# Fitting a minibinder to a Brachybacterium phosphatase domain

The surface covered by the binder consisted of helices and adjoining loops, where arginines lay among small, mostly nonpolar side chains. It belonged to a phosphotyrosine protein phosphatase I domain-containing protein from Brachybacterium.

Target sequence: MTTDSIDSILVVCTGNICRSPVGEGLLRHRLAPRRIAVSSAGTHAVVGRRPVPEAISTVLESTGEELRGRGTQLTLEAVEAADLILTMSTRQRASVTALSPRAVRRTFTLLEFTRITELLGDDEVHGSLADLVRACAPLRRLANASLAGMDIADPYGGPPAGYVKSFSMIATAVDDSARAIGRSLEEPLPS

Starting design, a minibinder of 64 residues: RIMTDKEAFAFGNELLKILKKGDRKKFKKLLKEKKPKLTPEQRVDIFLYLLDDFDDDIDEDLFF

Predicted starting complex, target first:
Amino acid sequence: MTTDSIDSILVVCTGNICRSPVGEGLLRHRLAPRRIAVSSAGTHAVVGRRPVPEAISTVLESTGEELRGRGTQLTLEAVEAADLILTMSTRQRASVTALSPRAVRRTFTLLEFTRITELLGDDEVHGSLADLVRACAPLRRLANASLAGMDIADPYGGPPAGYVKSFSMIATAVDDSARAIGRSLEEPLPS
Amino acid sequence: RIMTDKEAFAFGNELLKILKKGDRKKFKKLLKEKKPKLTPEQRVDIFLYLLDDFDDDIDEDLFF
């Protein structure tokens, strides 16, 4: 593929106007010095709608950047193109896998992936995101039996405290996983 | 009708034992029989569990 040198992350939730735009915006910001494309989509997207005001405010306050995307429906093509797929829930992980069974090994919930990156050694260096994801696969076992607690709740339509809780969970997980990604890719192979 | 998560985990262990014995016919038969009782999420959980020991031996299309 002509884009093998450009790593890509796809962030997925249901509507793509609340949780995944926040994950996308924060992750893109945290990874900005690196050549990693970040996008988001929804399993049942509110196509064409801007992110909810709470998502826009959260990302703006954290990064100084305004979210610009609109709800985008998850497609087979997007799933197959991404090196890493991060979902907000196990239900969405199952939806991605049903759409493309081949993606199962590179699809994780955000909380699952973050936990797996905590198990990576600080001295492990990989040449690409795909290589990092491949190194993550053997570590998934530790999270397997406890996946019921790996969801970030959909705050949409609920009280303000729900937004604060869900977005705080996303922000913490993004900070931790982006740091782990950055450490893993800091010393790429000589070319 | 739908398995609880504990029942699905036990079923995953049953499938693992069958695969370790090499009984692929029993594996396929039992999976086909029980798959309708599993949620999509439970199917992913079981599939990922089995991959640790049988990475190239399990057809994703059997589960999904």

The binder met this surface with its third helix and the loop that followed. Each mutant carried one substitution and was compared with the running best, initially the starting design. All structures were generated by a model, and the effects on binding were predicted from them rather than measured.

## The middle of the third helix

The first mutant, L48F, replaced a binder leucine that rested against target R140. Predicted binding suffered. The mutant could not be placed reliably on the target, so its contacts were unknown, but a rigid aromatic ring may have fitted the space less well than leucine.

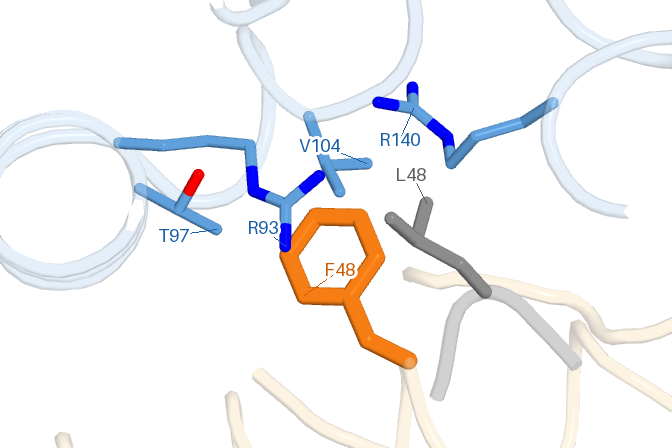
L48F with target R93, T97, V104 and R140, showing the old side chain in gray, the new one in orange and target residues in blue. These views use one predicted model apiece and draw its polar contacts as dashes; a bond that most other predictions lack is treated as absent in the text.

L48R put a long, positive side chain in place of the same leucine. It was predicted to bind more loosely than the running best. No dependable pose emerged, although repulsion from target R140 was a plausible contributor.

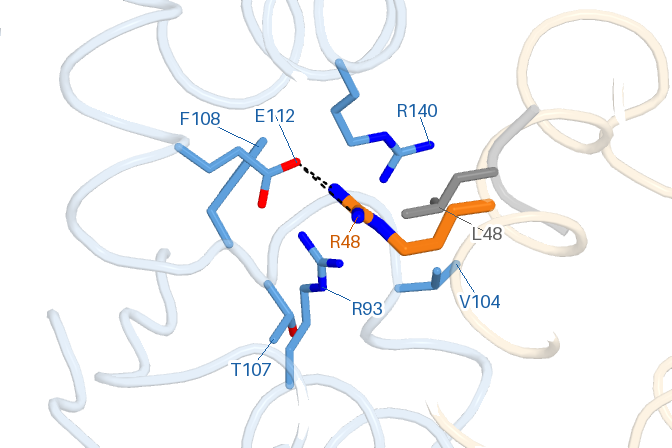
L48R with target R93, V104, T107, F108, E112 and R140.

L48E brought the opposite charge beside target R140. With it, the binder was predicted to hold the target less firmly, and its placement was again uncertain. Since a ring and both charges had all lost ground, the site probably preferred an aliphatic side chain that could lie along the arginine's hydrocarbon stem. L48 stayed.

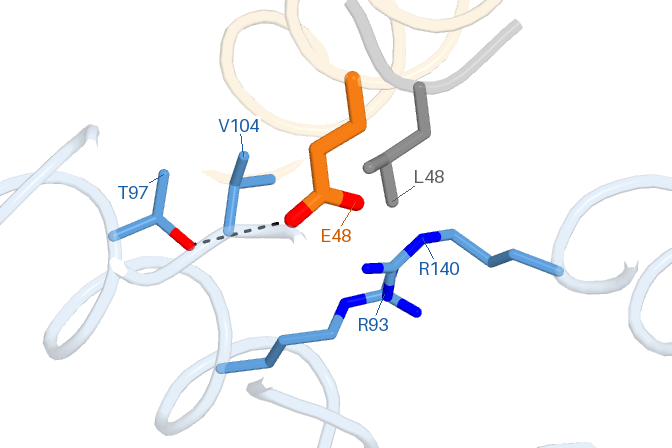
L48E with target R93, T97, V104 and R140.

One turn away, V44Q replaced a binder valine nestled against target A94 and T97. Set against the running best, its computed binding was inferior. The pose was unresolved, but glutamine may have been too long and polar for a close fit against these small residues.

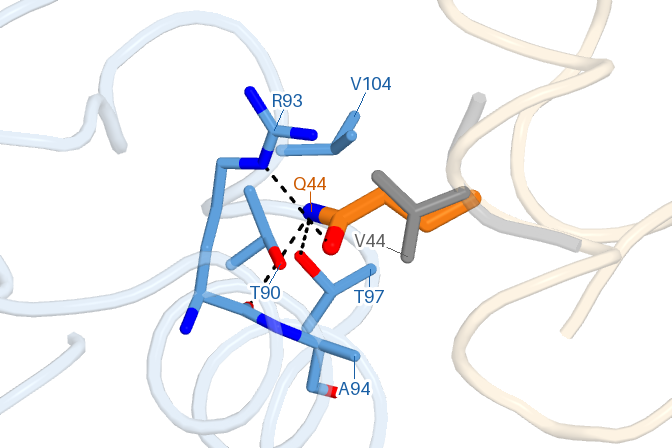
V44Q with target T90, R93, A94, T97 and V104.

## The first and second helices

K37E reversed the charge of a lysine in the binder's second helix that had no lasting contact with the target. The predicted effect was about neutral. The glutamate found no steady partner either, which likely explained the tie, and the starting design remained the running best.

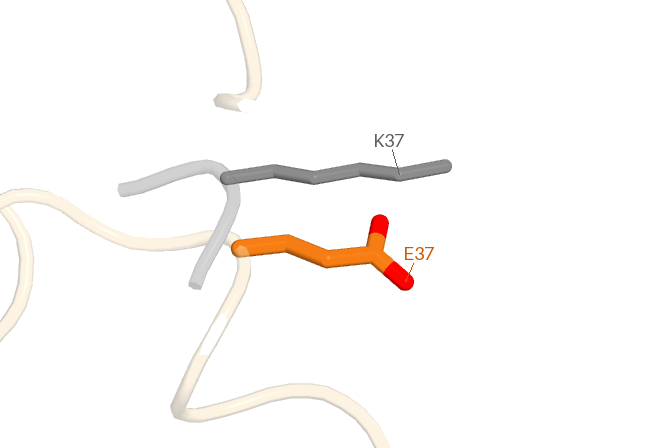
K37E, with no target residue near enough to be drawn.

In the binder's first helix, L16D replaced a leucine that also lacked a steady target contact. Against the running best, it was predicted to win on binding, and it was carried forward. The new aspartate formed a salt bridge with target R141. Elsewhere, binder L48 gained contact with target R93, binder D52 met target P138, and the backbone of binder Y49 hydrogen-bonded to R141. Added negative charge apparently helped when it had a partner within reach, perhaps also by settling the neighboring helix.

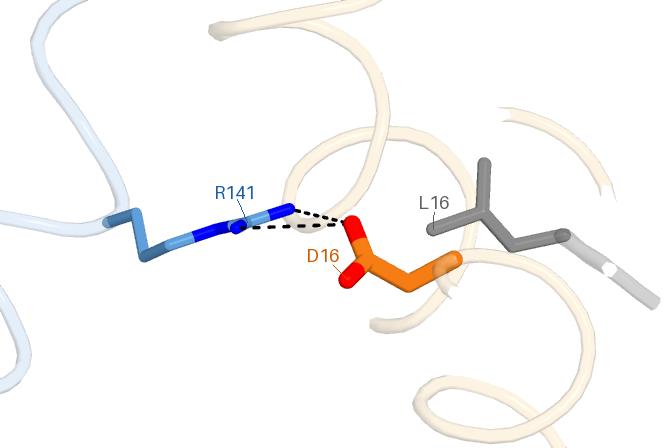
L16D with target R141.

## The terminal loop

F64Q changed the binder's last residue, whose ring lay across target T97, P101 and V104. Predicted binding suffered greatly. The model offered no trustworthy pose, but a polar amide was probably a poor replacement for a ring on this largely nonpolar patch.

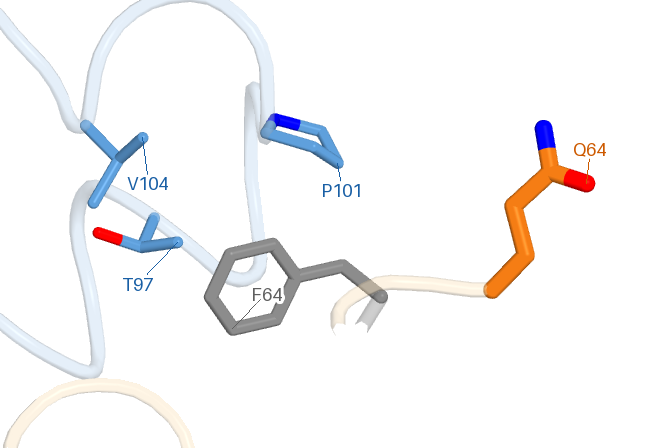
F64Q, with the mutant laid onto the earlier design's pose, beside target T97, P101 and V104.

F64T exchanged the same ring for a short, branched side chain. This mutant was predicted to be far looser than the running best, and its position was also in doubt. Together, the two substitutions suggested that the patch needed broad hydrophobic cover.

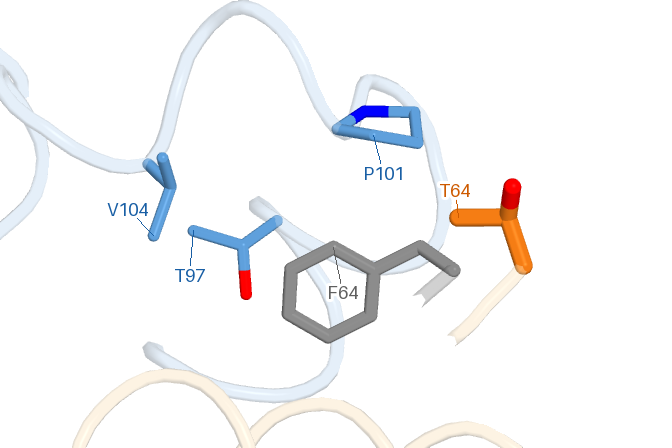
F64T with target T97, P101 and V104.

I58D replaced a binder isoleucine that only grazed target R105. The binder was predicted to hold the target much less firmly. No reliable pose was found, and so faint an original contact did not explain the loss. The isoleucine may have helped to shape the binder's own loop.

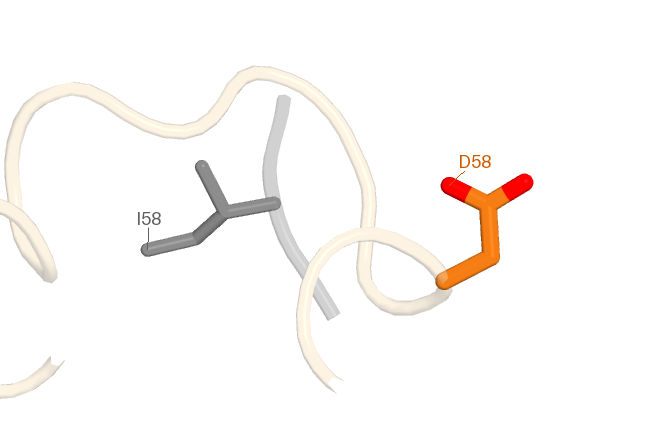
I58D, with the mutant laid onto the earlier design's pose and no target residue near enough to be drawn.

E60R reversed the charge of a binder glutamate that formed a salt bridge with target R105 and lay against P101, R102 and V104. Its computed binding was far inferior to that of the running best. Although the new contacts could not be established, the substitution likely turned attraction into repulsion beside the target's arginines.

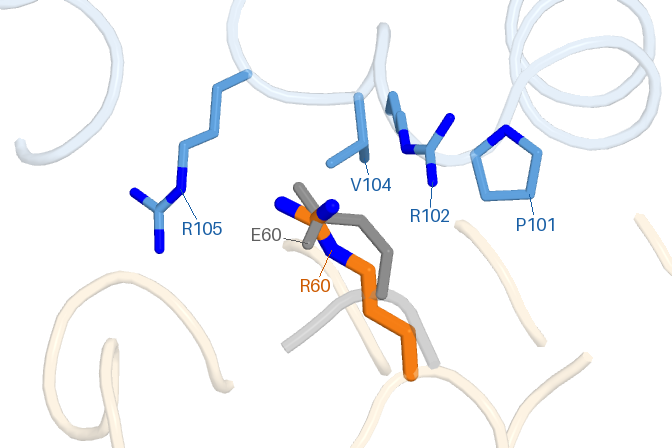
E60R with target P101, R102, V104 and R105.

## Polar side chains along the third helix

Y49E replaced the binder tyrosine that leaned on target R141 and hydrogen-bonded to it through the backbone. The predicted effect was strongly unfavorable, and the mutant had no settled pose. Glutamate can pair with arginine, but here the tyrosine's broad packing surface was probably worth more than another charge.

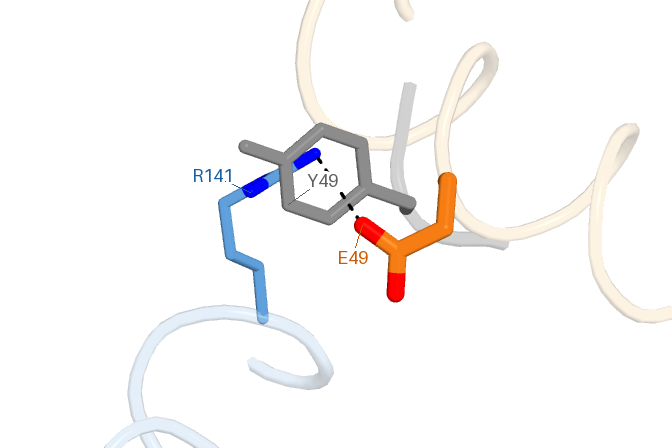
Y49E with target R141.

E41D shortened a binder glutamate that hydrogen-bonded to target T90 and touched R91 and A94. Against the running best, it was predicted to lose by a wide margin. Its placement was uncertain, but with the charge unchanged, shorter reach or aspartate's weaker tendency to form helices may have been responsible.

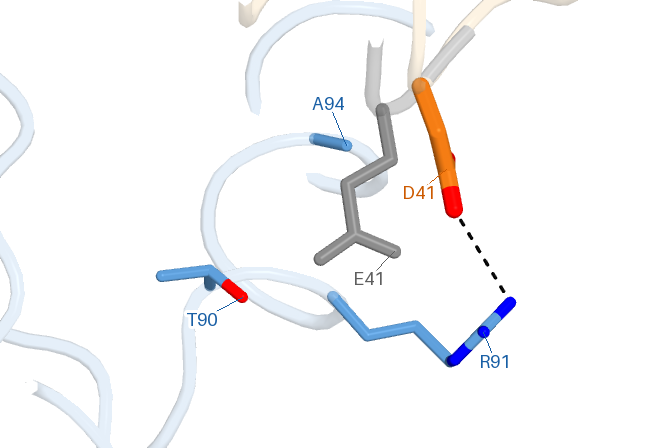
E41D with target T90, R91 and A94.

D45G removed the binder side chain that formed a salt bridge with target R93. Predicted binding improved greatly, and D45G joined L16D in the running best. The glycine only brushed target R93, N144 and L147, but the interface shifted around it. Binder F9 reached target A145, binder V44 met target R93, and binder L48 met target N144.

In exchange, the hydrogen bonds from binder E41 to target T90 and from binder D52 to the backbone of target R141 disappeared, as did the contact of binder L51 with target R105. The aspartate may have obstructed a closer fit, costing more than its salt bridge returned.

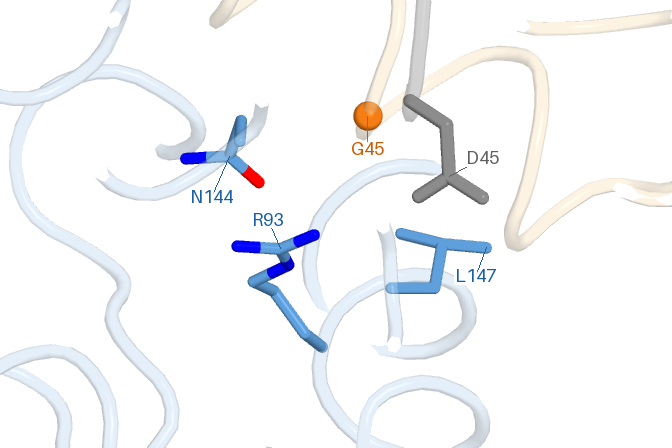
D45G with target R93, N144 and L147.

## The chain terminus and the end of the third helix

F64Q was next made in the design carrying L16D and D45G, where the binder's phenylalanine still covered target T97, P101 and V104. It was predicted to be far looser than the running best. The glutamine left that patch and merely skimmed target A98. Binder V44 lost contact with target R93, and binder L48 and Y49 lost target N144. New contacts from binder L51 and D55 to target R105, and from binder D53 to target R141, evidently did not compensate. The ring appeared to matter in both backgrounds, and F64 stayed.

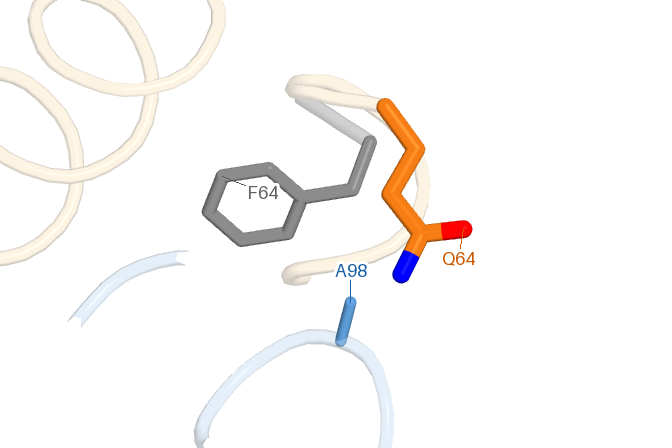
F64Q, with the old binder laid onto the new pose, beside target A98.

L51Y replaced a leucine in the binder's third helix that touched target A137. With it, the binder was predicted to hold the target more firmly, and the substitution was kept. The tyrosine retained A137 and also reached target R105 and R140, while binder F47 gained contact with R105 and binder D52 with A137. The larger ring probably spanned a gap, offering the arginines a flat surface to rest against.

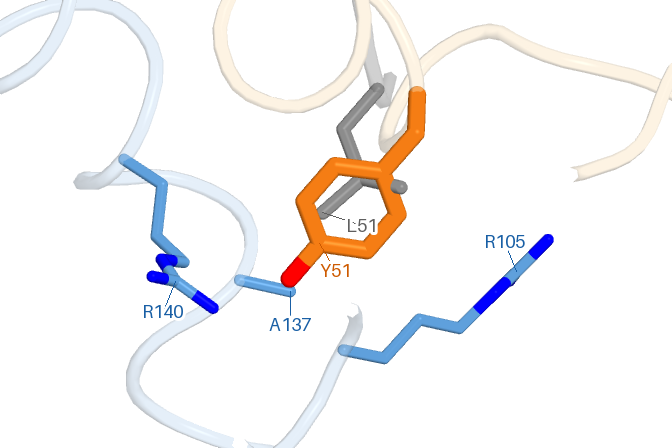
L51Y with target R105, A137 and R140.

## The whole interface

The best design overall carried L16D, D45G and L51Y. It was predicted to bind far better than the starting design, and its interface was modelled with confidence.

Final sequence: RIMTDKEAFAFGNELDKILKKGDRKKFKKLLKEKKPKLTPEQRVGIFLYLYDDFDDDIDEDLFF

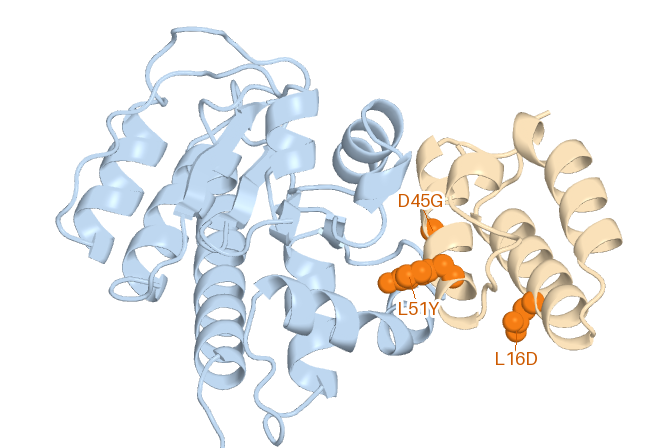
The final complex, with the target in pale blue, the binder in pale orange and the side chains that differ from the start as orange spheres.

The predictions favored a binder with an aliphatic center, V44 against target A94 and T97 and L48 against target R93, V104 and R140, with glycine rather than aspartate at position 45. Around that center they favored aromatic rings: Y49 on target R141, Y51 against target R105 and R140, and F64 over target T97, P101 and V104. Acidic binder residues were favored at particular arginines, with D16 at target R141, E60 at target R105 and the full length of E41 at target R91.

The changes to avoid, by the same predictions, were charge or phenylalanine at binder position 48, polar replacements at 44 and 64, acids at 49 and 58, a shorter acid at 41 and positive charge at 60. For all its arginines, this surface appeared to reward negative charge only where it reached a partner and left the packing intact.